Mutating a nanobody against ETS-domain lacking

The target was ETS-domain lacking, from Nymphalidae.

Target sequence: MPTQARCDRVPPASCDTWGVDLRALQEDDLPLDPRRWSRLEAGRWVSVRGGRPERFPMNGKALCLMTMDMFRAREPEHGLNIYQDFRRRLGKALALQELLEKLSK

Starting nanobody, numbered sequentially and not by an antibody scheme: QVKLEESGGGLVQAGGSLRLSCAASGRTSSIFVMGWFRQTPGKERELVAAIDVGDGDTHYADSVKGRFTISRDNAKSTVYLQMNSLKPEDTAVYYCAAFDRRTFTIYWGPGTQVTVSS

The two are predicted to dock like this:
């Protein structure tokens, strides 16, 4: 179970059904689960990481189908780090999803 | 553990249509995104379309929007790519791909050739 955060803050929509403030788990303004990223949010993420967002005109679900080599081909200098950050965020989101599903049983 | 098999490729005149199918077999319950890539000789694989097999949300490359439609049949573990208004530029090998959350990996099909003659 993640470390608790207060859900009495605005905006309250960041809390799950167990009263956990999911903003305490977020690293930035992007949705915690990269599968929920819009194309614009994915582009912002690429830009912050030093990449060119026009090379990744995809939403987060489409990015799940991108290999390491595809990231590196689009961004030779930054592509590996961008790919690794995507995989890290996705893995965290999937692990959290599994934990929350177990708690709702 | 997951096998992907494409079908429906072939030769078609410009302006024509084709429908590609990608059947997934094996342990498919953890697949949550499937899609189509295409590749021409000397170029990198290009994402064409993707679909979330749970909620049906879709994504399309700009070059195919309005012409191609991705869809799913979850009972058959199959996704389809309906390709309309085909252009010679659509000529490529089309690959099916699937992301499996259990293995945290992407599975690929062997590919199917689509050739659009002018």
């Amino acid at each position: 179970m993640p470390t608790q955060a207060r859900c009495d803050r605005v905006p309250p929509a960041s809390c799950d059904t167990w009263g956990v403030d999911l903003r305490a788990l977020q690293e930035d303004d992007l949705p915690l689960d990269p599968r929920r990223w819009s194309r614009l949010e994915a582009g912002r993420w690429v830009s912050v990481r030093g990449g060119r967002p026009e090379r990744f005109p995809m939403n987060g679900k489409a990015l799940c189908l991108m290999t390491m080599d595809m990231f590196r081909a689009r961004e030779p200098e930054h592509g590996l780090n961008i790919y690794q950050d995507f995989r890290r965020r996705l893995g965290k989101a999937l692990a959290l999803q599994e934990l929350l599903e177990k708690l709702s049983k | 553990q997951v096998k992907l098999e494409e079908s429906g490729g072939g030769l078609v005149q410009a302006g024509g249509s084709l429908r590609l199918s990608c059947a997934a077999s094996g342990r498919t319950s953890s697949i949550f995104v499937m899609g189509w890539f295409r590749q021409t000789p000397g170029k990198e694989r290009e994402l064409v379309a993707a679909i979330d097999v749970g909620d049906g949300d879709t994504h399309y490359a700009d070059s195919v929007k309005g012409r191609f439609t991705i869809s799913r049949d979850n009972a058959k573990s199959t996704v389809y790519l309906q390709m309309n208004s085909l252009k010679p530029e659509d000529t490529a090998v089309y690959y099916c791909a699937a992301f499996d959350r259990r293995t945290f990996t992407i599975y690929w099909g062997p590919g199917t050739q689509v050739t659009v003659s002018s």

Every structure and effect on binding below was computed, not measured, and reflects how a structure prediction model judged the interface.

Trial 1. Predicted affinity after mutating threonine 58 to serine and phenylalanine 99 to leucine turned out far lower than for the starting design. The binder's Phe99, in CDR3, had rested against target Cys64 and Leu90, while Thr58 in CDR2 only grazed target Asn59. The variant could not be placed reliably. Loss of the aromatic ring seemed the likelier cause, although the two mutations were not separated.

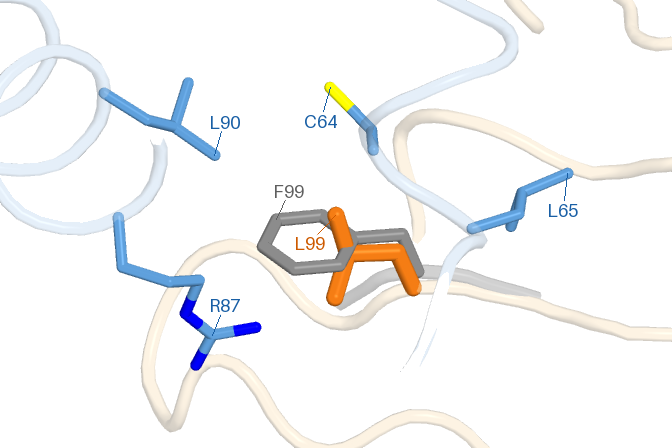
Phenylalanine 99 to leucine, with the old side chain in gray, the new one in orange, and target Cys64, Leu65, Arg87 and Leu90 in blue. These views use one predicted model apiece and draw its polar contacts as dashes; the description keeps to bonds found in a majority of the models.

Trial 2. Changing arginine 101 to phenylalanine and phenylalanine 104 to serine, both within the binder's CDR3, was predicted to disfavor binding. Phe101 lay against target Leu94, as the arginine had. Ser104 kept a backbone hydrogen bond to target Arg87 but gave up the ring's packing against Arg87, Leu90, Gly91 and Leu94. Either that loss or the removal of the charge at 101 could have contributed.

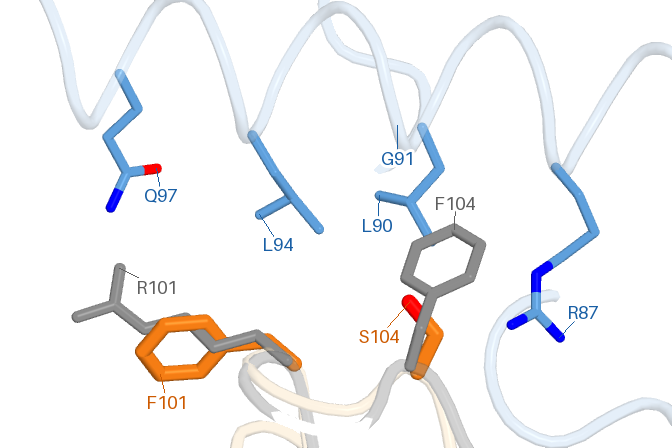
Phenylalanine 104 to serine and arginine 101 to phenylalanine, beside target Arg87, Leu90, Gly91 and Leu94.

Trial 3. The computed effect of aspartate 52 to proline on binding was strongly negative. Asp52, in CDR2, had lain against target Lys61 and formed a salt bridge with it. The variant had no dependable bound structure. Proline carries no charge and restricts the backbone, so it may have both removed the attraction to the lysine and distorted the loop.

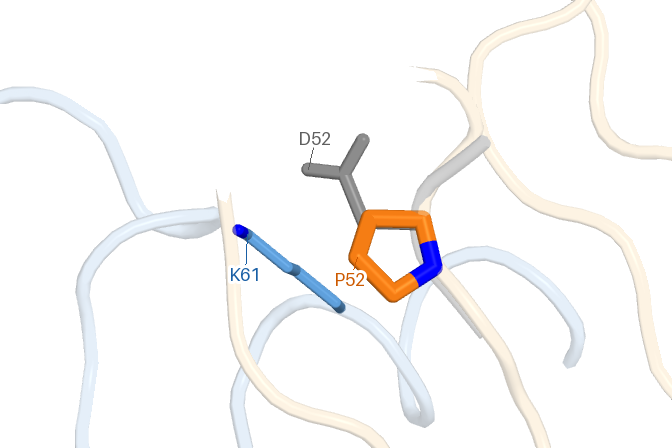
Aspartate 52 to proline, overlaid on the earlier pose near target Lys61.

Trial 4. The main point about glycine 35 to alanine with aspartate 57 to alanine was that the pair greatly weakened the predicted interaction. Gly35 in CDR1 had just brushed target Leu65, and Asp57 in CDR2 had made another salt bridge to target Lys61. The new contacts were uncertain. An added methyl group at 35 might have caused crowding, or the missing charge at 57 might have mattered.

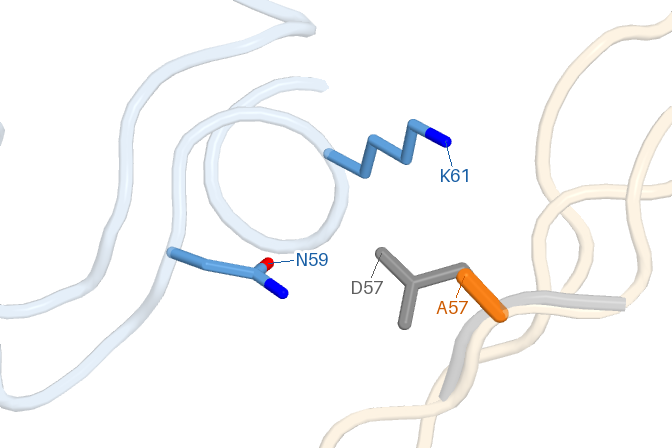
Aspartate 57 to alanine, overlaid on the earlier pose near target Asn59 and Lys61.

Trial 5. For the binder carrying glycine 35 to arginine and phenylalanine 104 to leucine, modelled association was heavily disfavored relative to the starting design. No trustworthy complex emerged. Arginine put a long, charged side chain where glycine had been close to the target's nonpolar Leu65, plausibly a poor fit. Leucine also replaced the ring that had covered the target helix from Arg87 to Leu94.

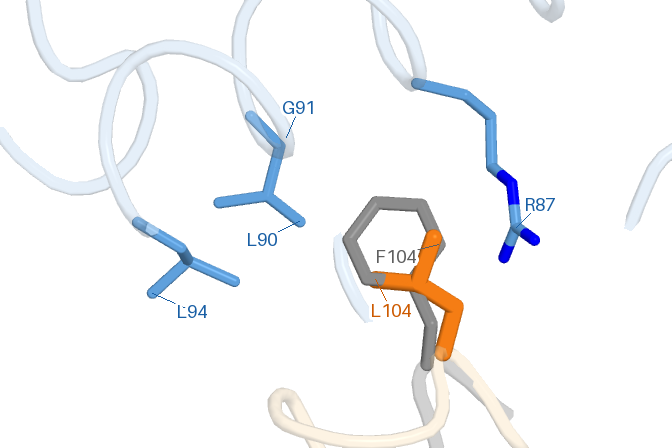
Phenylalanine 104 to leucine, superimposed on the earlier pose with target Arg87, Leu90, Gly91 and Leu94.

Trial 6. The model suggested that phenylalanine 104 to histidine with isoleucine 106 to phenylalanine left affinity far lower than before. It could not settle on a binding arrangement. Histidine offered a more polar ring to the patch around target Leu90 and Leu94, while phenylalanine may have been too bulky where Ile106, also in CDR3, had met target Leu65 and Thr67. The starting nanobody remained the best design so far.

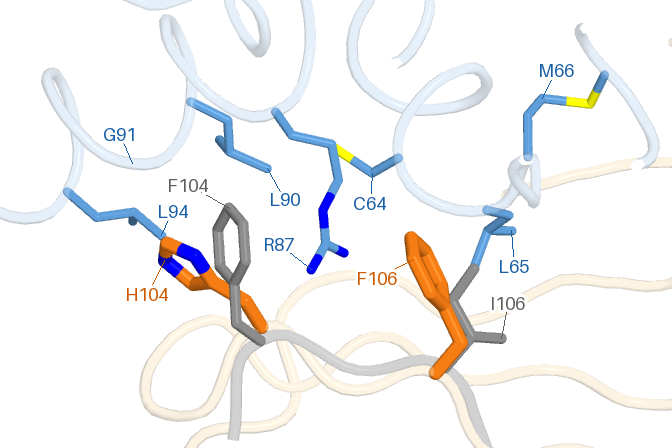
Isoleucine 106 to phenylalanine and phenylalanine 104 to histidine, overlaid on the earlier pose near target Cys64, Leu65, Arg87 and Leu94.

Trial 7. Predicted affinity following phenylalanine 32 to leucine and phenylalanine 104 to glutamine came out far higher. In CDR1, Leu32 stayed against target Arg35 but lost the ring's contact with Cys64. Gln104 retained the backbone hydrogen bond to target Arg87, yet packed only against Leu94, and the binder's Trp108 parted from target Thr67. These losses did not explain the gain, and neither mutation could be credited alone. Both were carried forward.

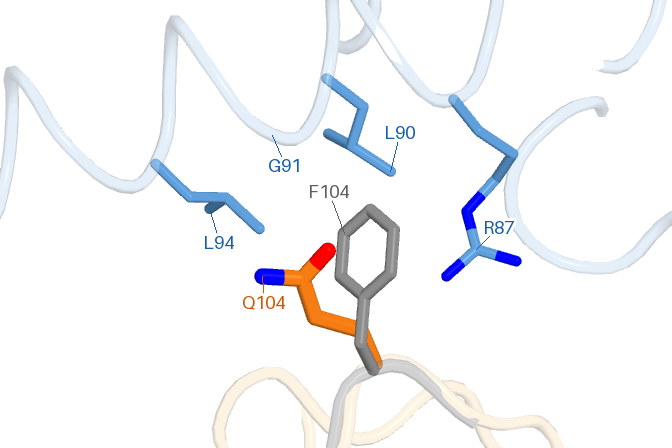
Phenylalanine 104 to glutamine, beside target Arg87, Leu90, Gly91 and Leu94.

Trial 8. Valine 33 to isoleucine and aspartate 55 to serine, within the binding loops, strongly disfavored predicted binding compared with the best design so far. Val33 in CDR1 had touched target Lys61 and Leu65, and Asp55 in CDR2 had formed a salt bridge with that same lysine. The variant's placement was unreliable. Serine could not supply the charge, and isoleucine's extra carbon may have crowded a snug site.

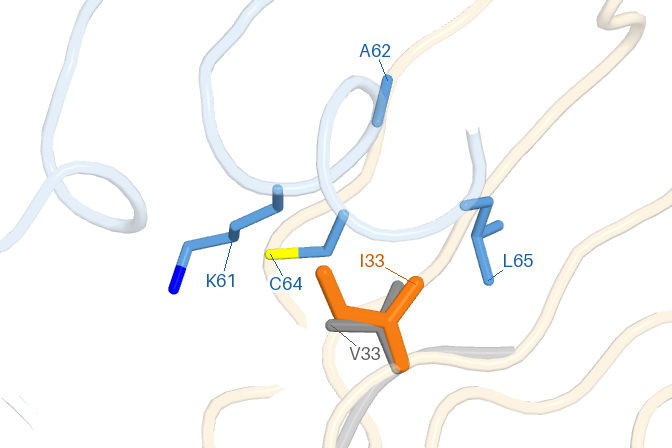
Valine 33 to isoleucine, superimposed on the earlier pose with target Lys61, Ala62, Cys64 and Leu65.

Trial 9. The effect of leucine 32 to phenylalanine with aspartate 57 to tyrosine on modelled binding was sharply negative. Leu32 had contacted target Arg35, and Asp57 by this stage lay against target Lys61 without a salt bridge. No credible complex showed what replaced these contacts. Restoring Phe32 may have undone the earlier gain, or a large neutral ring may have suited the lysine less than a small acid did.

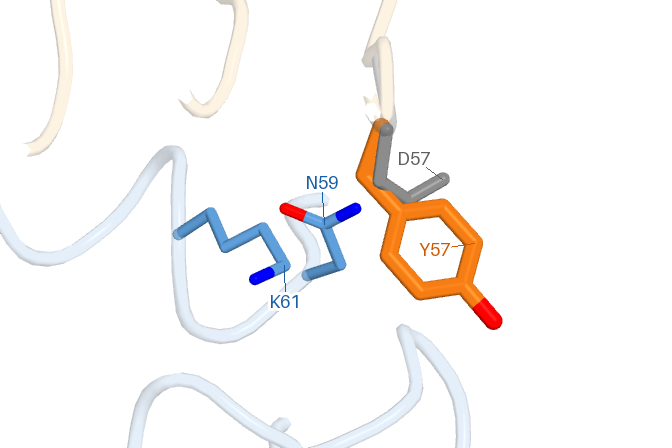
Aspartate 57 to tyrosine, overlaid on the earlier pose near target Asn59 and Lys61.

Trial 10. What mattered about methionine 34 to isoleucine with isoleucine 106 to threonine was that they strengthened the predicted interaction. Position 34, in CDR1, only skimmed target Leu65 before and after. Ile106 had been lying against target Leu65, Met66 and Thr67, whereas Thr106 kept the Leu65 contact and hydrogen-bonded to its backbone. The binder's His59 and Arg101 gained hydrogen bonds to the backbones of target Asn59 and Leu94, respectively, and its Lys65 no longer sat near the like-charged target Arg39. Packing was lost between Leu32 and target Arg35, and between His59 and target Ala62. A small hydroxyl-bearing side chain plausibly suited the accessible target backbone, though its share was not isolated. Both mutations were kept.

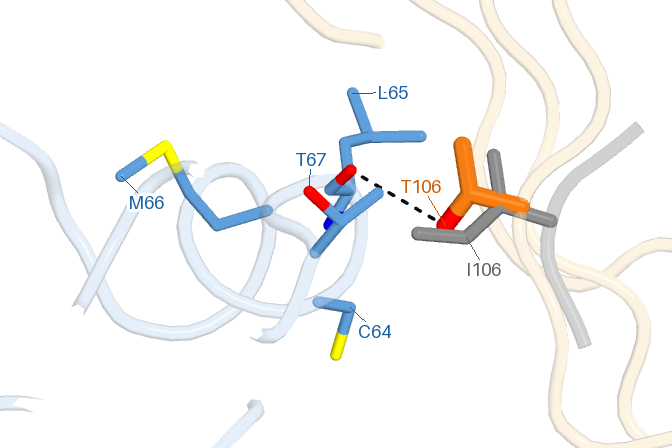
Isoleucine 106 to threonine, beside target Cys64, Leu65, Met66 and Thr67.

Trial 11. For the binder carrying glutamine 104 to phenylalanine, computed association was favored over the best design so far. Glutamine's side-chain hydrogen bond to target Arg87 disappeared, the backbone one remained, and the ring again covered Arg87, Leu90, Gly91 and Leu94. Thr106 added a hydrogen bond to the backbone of target Cys64. Having no side chain, Gly91 probably left room for a flat ring between the leucines. Phe104 was retained, and the result hinted that the gain in trial 7 had come from position 32.

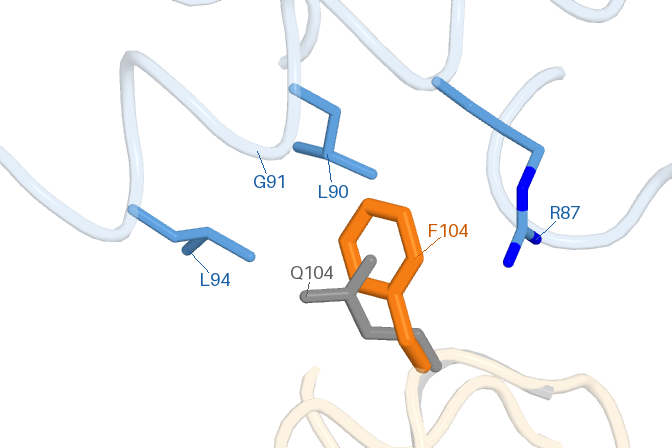
Glutamine 104 to phenylalanine, beside target Arg87, Leu90, Gly91 and Leu94.

Trial 12. According to the model, aspartate 52 to arginine with phenylalanine 99 to methionine left affinity much lower than before. The bound arrangement was too uncertain to interpret. Arginine replaced a salt-bridge partner of target Lys61 with a like charge, presumably inviting repulsion. Methionine, though nonpolar, substituted a flexible chain for the rigid ring that had met target Cys64 and Leu90.

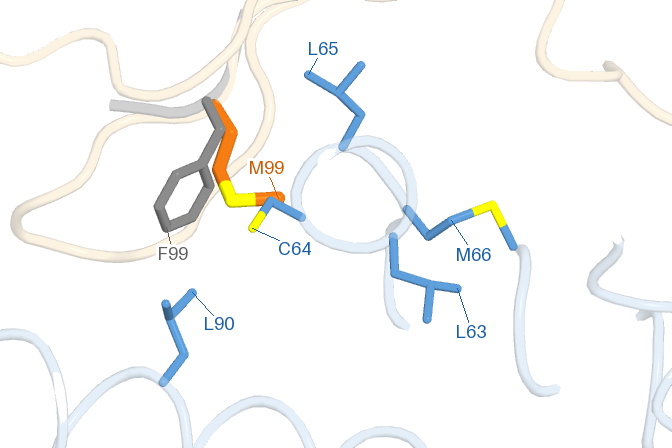
Phenylalanine 99 to methionine, overlaid on the earlier pose near target Cys64, Leu65, Met66 and Leu90.

Trial 13. Expected affinity following phenylalanine 99 to isoleucine turned out far lower. Ile99 still touched target Cys64 and picked up Leu65, but no longer reached Leu90. The hydrogen bonds from the binder's Arg101 and Thr106 to the backbones of target Leu94 and Cys64 also vanished. This single mutation suggested that a short, branched side chain could not seat CDR3 as the ring had, despite being hydrophobic.

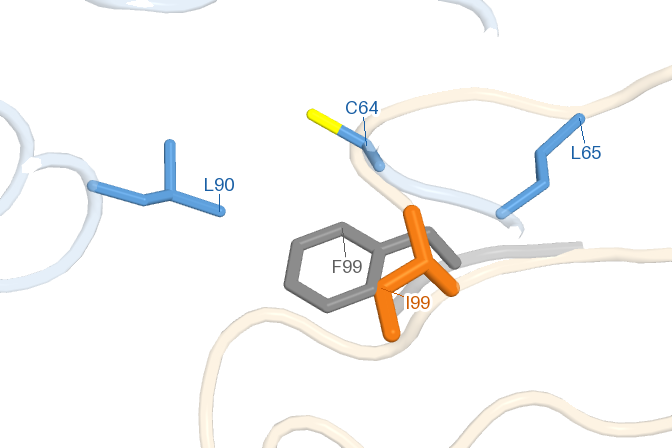
Phenylalanine 99 to isoleucine, beside target Cys64, Leu65 and Leu90.

Trial 14. Phenylalanine 99 to histidine and phenylalanine 104 to tyrosine, within CDR3, were predicted to disfavor binding greatly. His99 preserved the contacts with target Cys64 and Leu90 and added a hydrogen bond to the Cys64 backbone. Tyr104 stayed against target Arg87, Gly91 and Leu94, but lost Leu90 and the backbone hydrogen bond to Arg87. Arg101 and Thr106 lost the same bonds as in trial 13, and Trp108 left target Thr67. Added polarity may have been unwelcome on this largely nonpolar surface, even with both rings present.

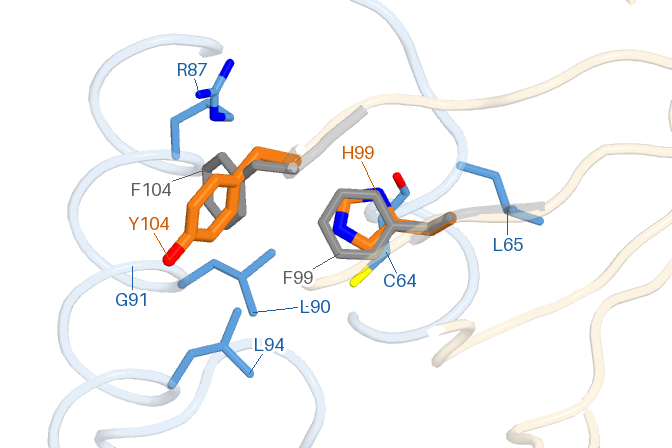
Phenylalanine 104 to tyrosine and phenylalanine 99 to histidine, beside target Cys64, Arg87, Leu90 and Leu94.

Trial 15. The predicted effect of leucine 32 to asparagine on binding was roughly neutral. Leu32 had by then come to rest against target Leu94, whereas Asn32 hydrogen-bonded to target Arg35. The binder's His59 and Arg101 lost their bonds to the backbones of target Asn59 and Leu94. With both polar and nonpolar partners nearby, position 32 apparently tolerated either kind of medium-sized side chain. The best design so far kept its leucine.

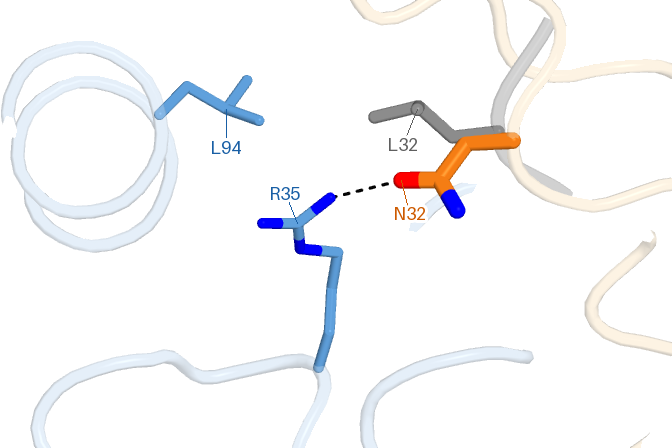
Leucine 32 to asparagine, beside target Arg35 and Leu94.

Trial 16. The thing to note about alanine 50 to tryptophan with alanine 97 to valine was that they severely weakened the modelled interaction. Ala50 in CDR2 had contacted only target Ala62. Trp50 spread over Asn59, Lys61 and Ala62 and hydrogen-bonded to Asn59, while Val97 in CDR3 turned a glancing touch of target Leu65 into full contact. Leu32 and Arg45 gained contacts with target Arg35 and Met70. However, Asp57 left target Lys61, and His59 left target Met58 and exchanged its bond to the Asn59 backbone for one to the side chain. The added bulk may have displaced well-placed neighbors.

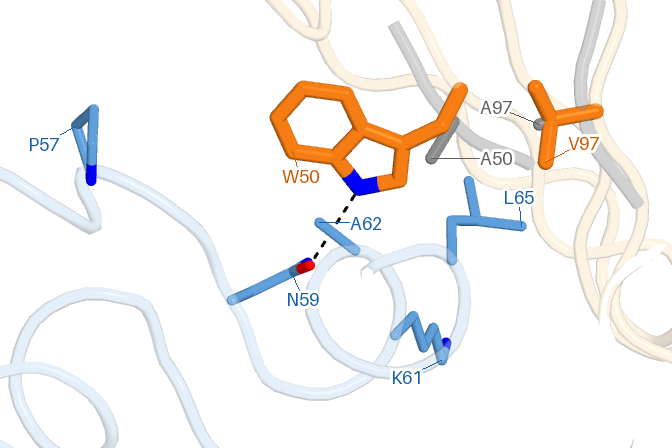
Alanine 50 to tryptophan and alanine 97 to valine, beside target Asn59, Lys61, Ala62 and Leu65.

Trial 17. For the binder carrying phenylalanine 99 to glutamine, predicted association was disfavored relative to the best design so far. Gln99 touched target Cys64 and hydrogen-bonded to its backbone, and Thr106 gained contact with target Thr67. But position 99 no longer reached target Leu90, Arg101 lost both its packing and its bond with target Leu94, and Phe104 lost its backbone bond to target Arg87. The new polar contact seemingly could not make up for a looser hold on that helix.

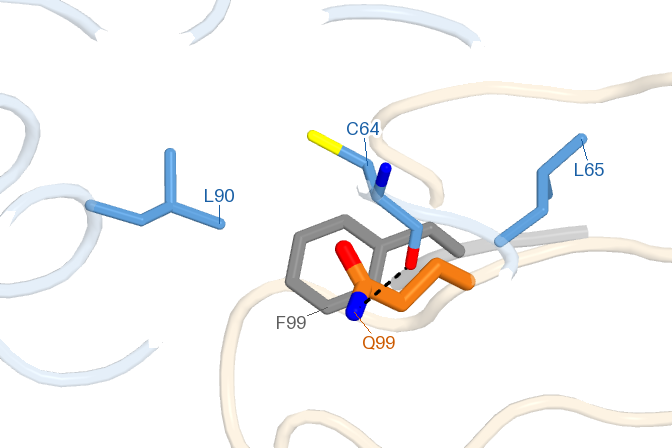
Phenylalanine 99 to glutamine, beside target Cys64, Leu65 and Leu90.

Trial 18. The model indicated that isoleucine 34 to methionine with phenylalanine 99 to glutamine left affinity lower than in the best design so far. Gln99 again traded target Leu90 for a bond to the Cys64 backbone, with the same losses at Arg101 and Phe104. Met34, like isoleucine, scarcely reached target Leu65, and His59 regained contact with target Ala62. The resemblance to trial 17 pointed to glutamine as the main cause.

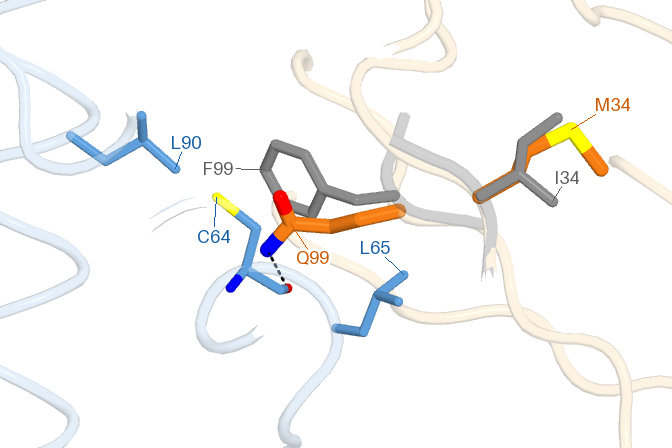
Phenylalanine 99 to glutamine and isoleucine 34 to methionine, with target Cys64, Leu65 and Leu90.

The best design overall came from trial 11 and was predicted to bind far better than the starting nanobody, with a confidently modelled interface. It carried phenylalanine 32 to leucine, methionine 34 to isoleucine and isoleucine 106 to threonine.

Final sequence: QVKLEESGGGLVQAGGSLRLSCAASGRTSSILVIGWFRQTPGKERELVAAIDVGDGDTHYADSVKGRFTISRDNAKSTVYLQMNSLKPEDTAVYYCAAFDRRTFTTYWGPGTQVTVSS

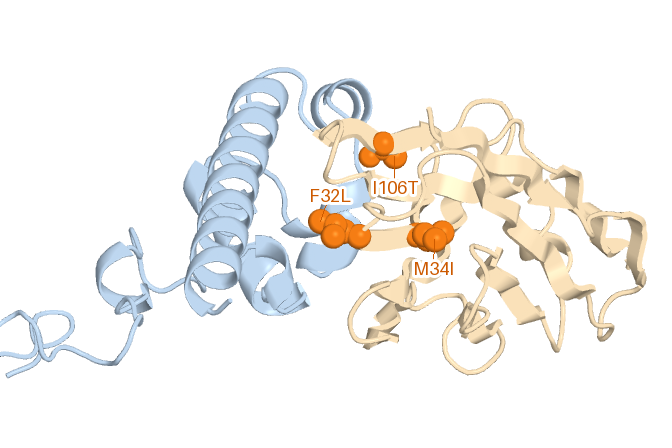
The whole final complex, with the target in pale blue, the binder in pale orange and the side chains that differ from the start as orange spheres.

Against this target, the predictions favored phenylalanine at binder position 99, spanning target Cys64 and Leu90, and at 104, lying along the helix from Arg87 to Leu94. They favored keeping the binder's Asp52, Asp55 and Asp57 around target Lys61, although only Asp52 was mutated alone. A small hydrogen-bonding threonine at 106, introduced together with Ile34, appeared to suit the backbone of target Cys64 and Leu65, and position 32 accepted leucine or asparagine. The framework's Phe37, Leu47 and Trp108 supplied further packing, and its Glu44 and Asp62 paired with target arginines, but none of these was varied.

The predictions argued against isoleucine or glutamine at 99 and proline at 52. With less certainty, because the mutations came in pairs, they also argued against a positive charge facing target Lys61, polar rings at 99 and 104, and added bulk at binder positions 33, 35, 50, 97 and 106.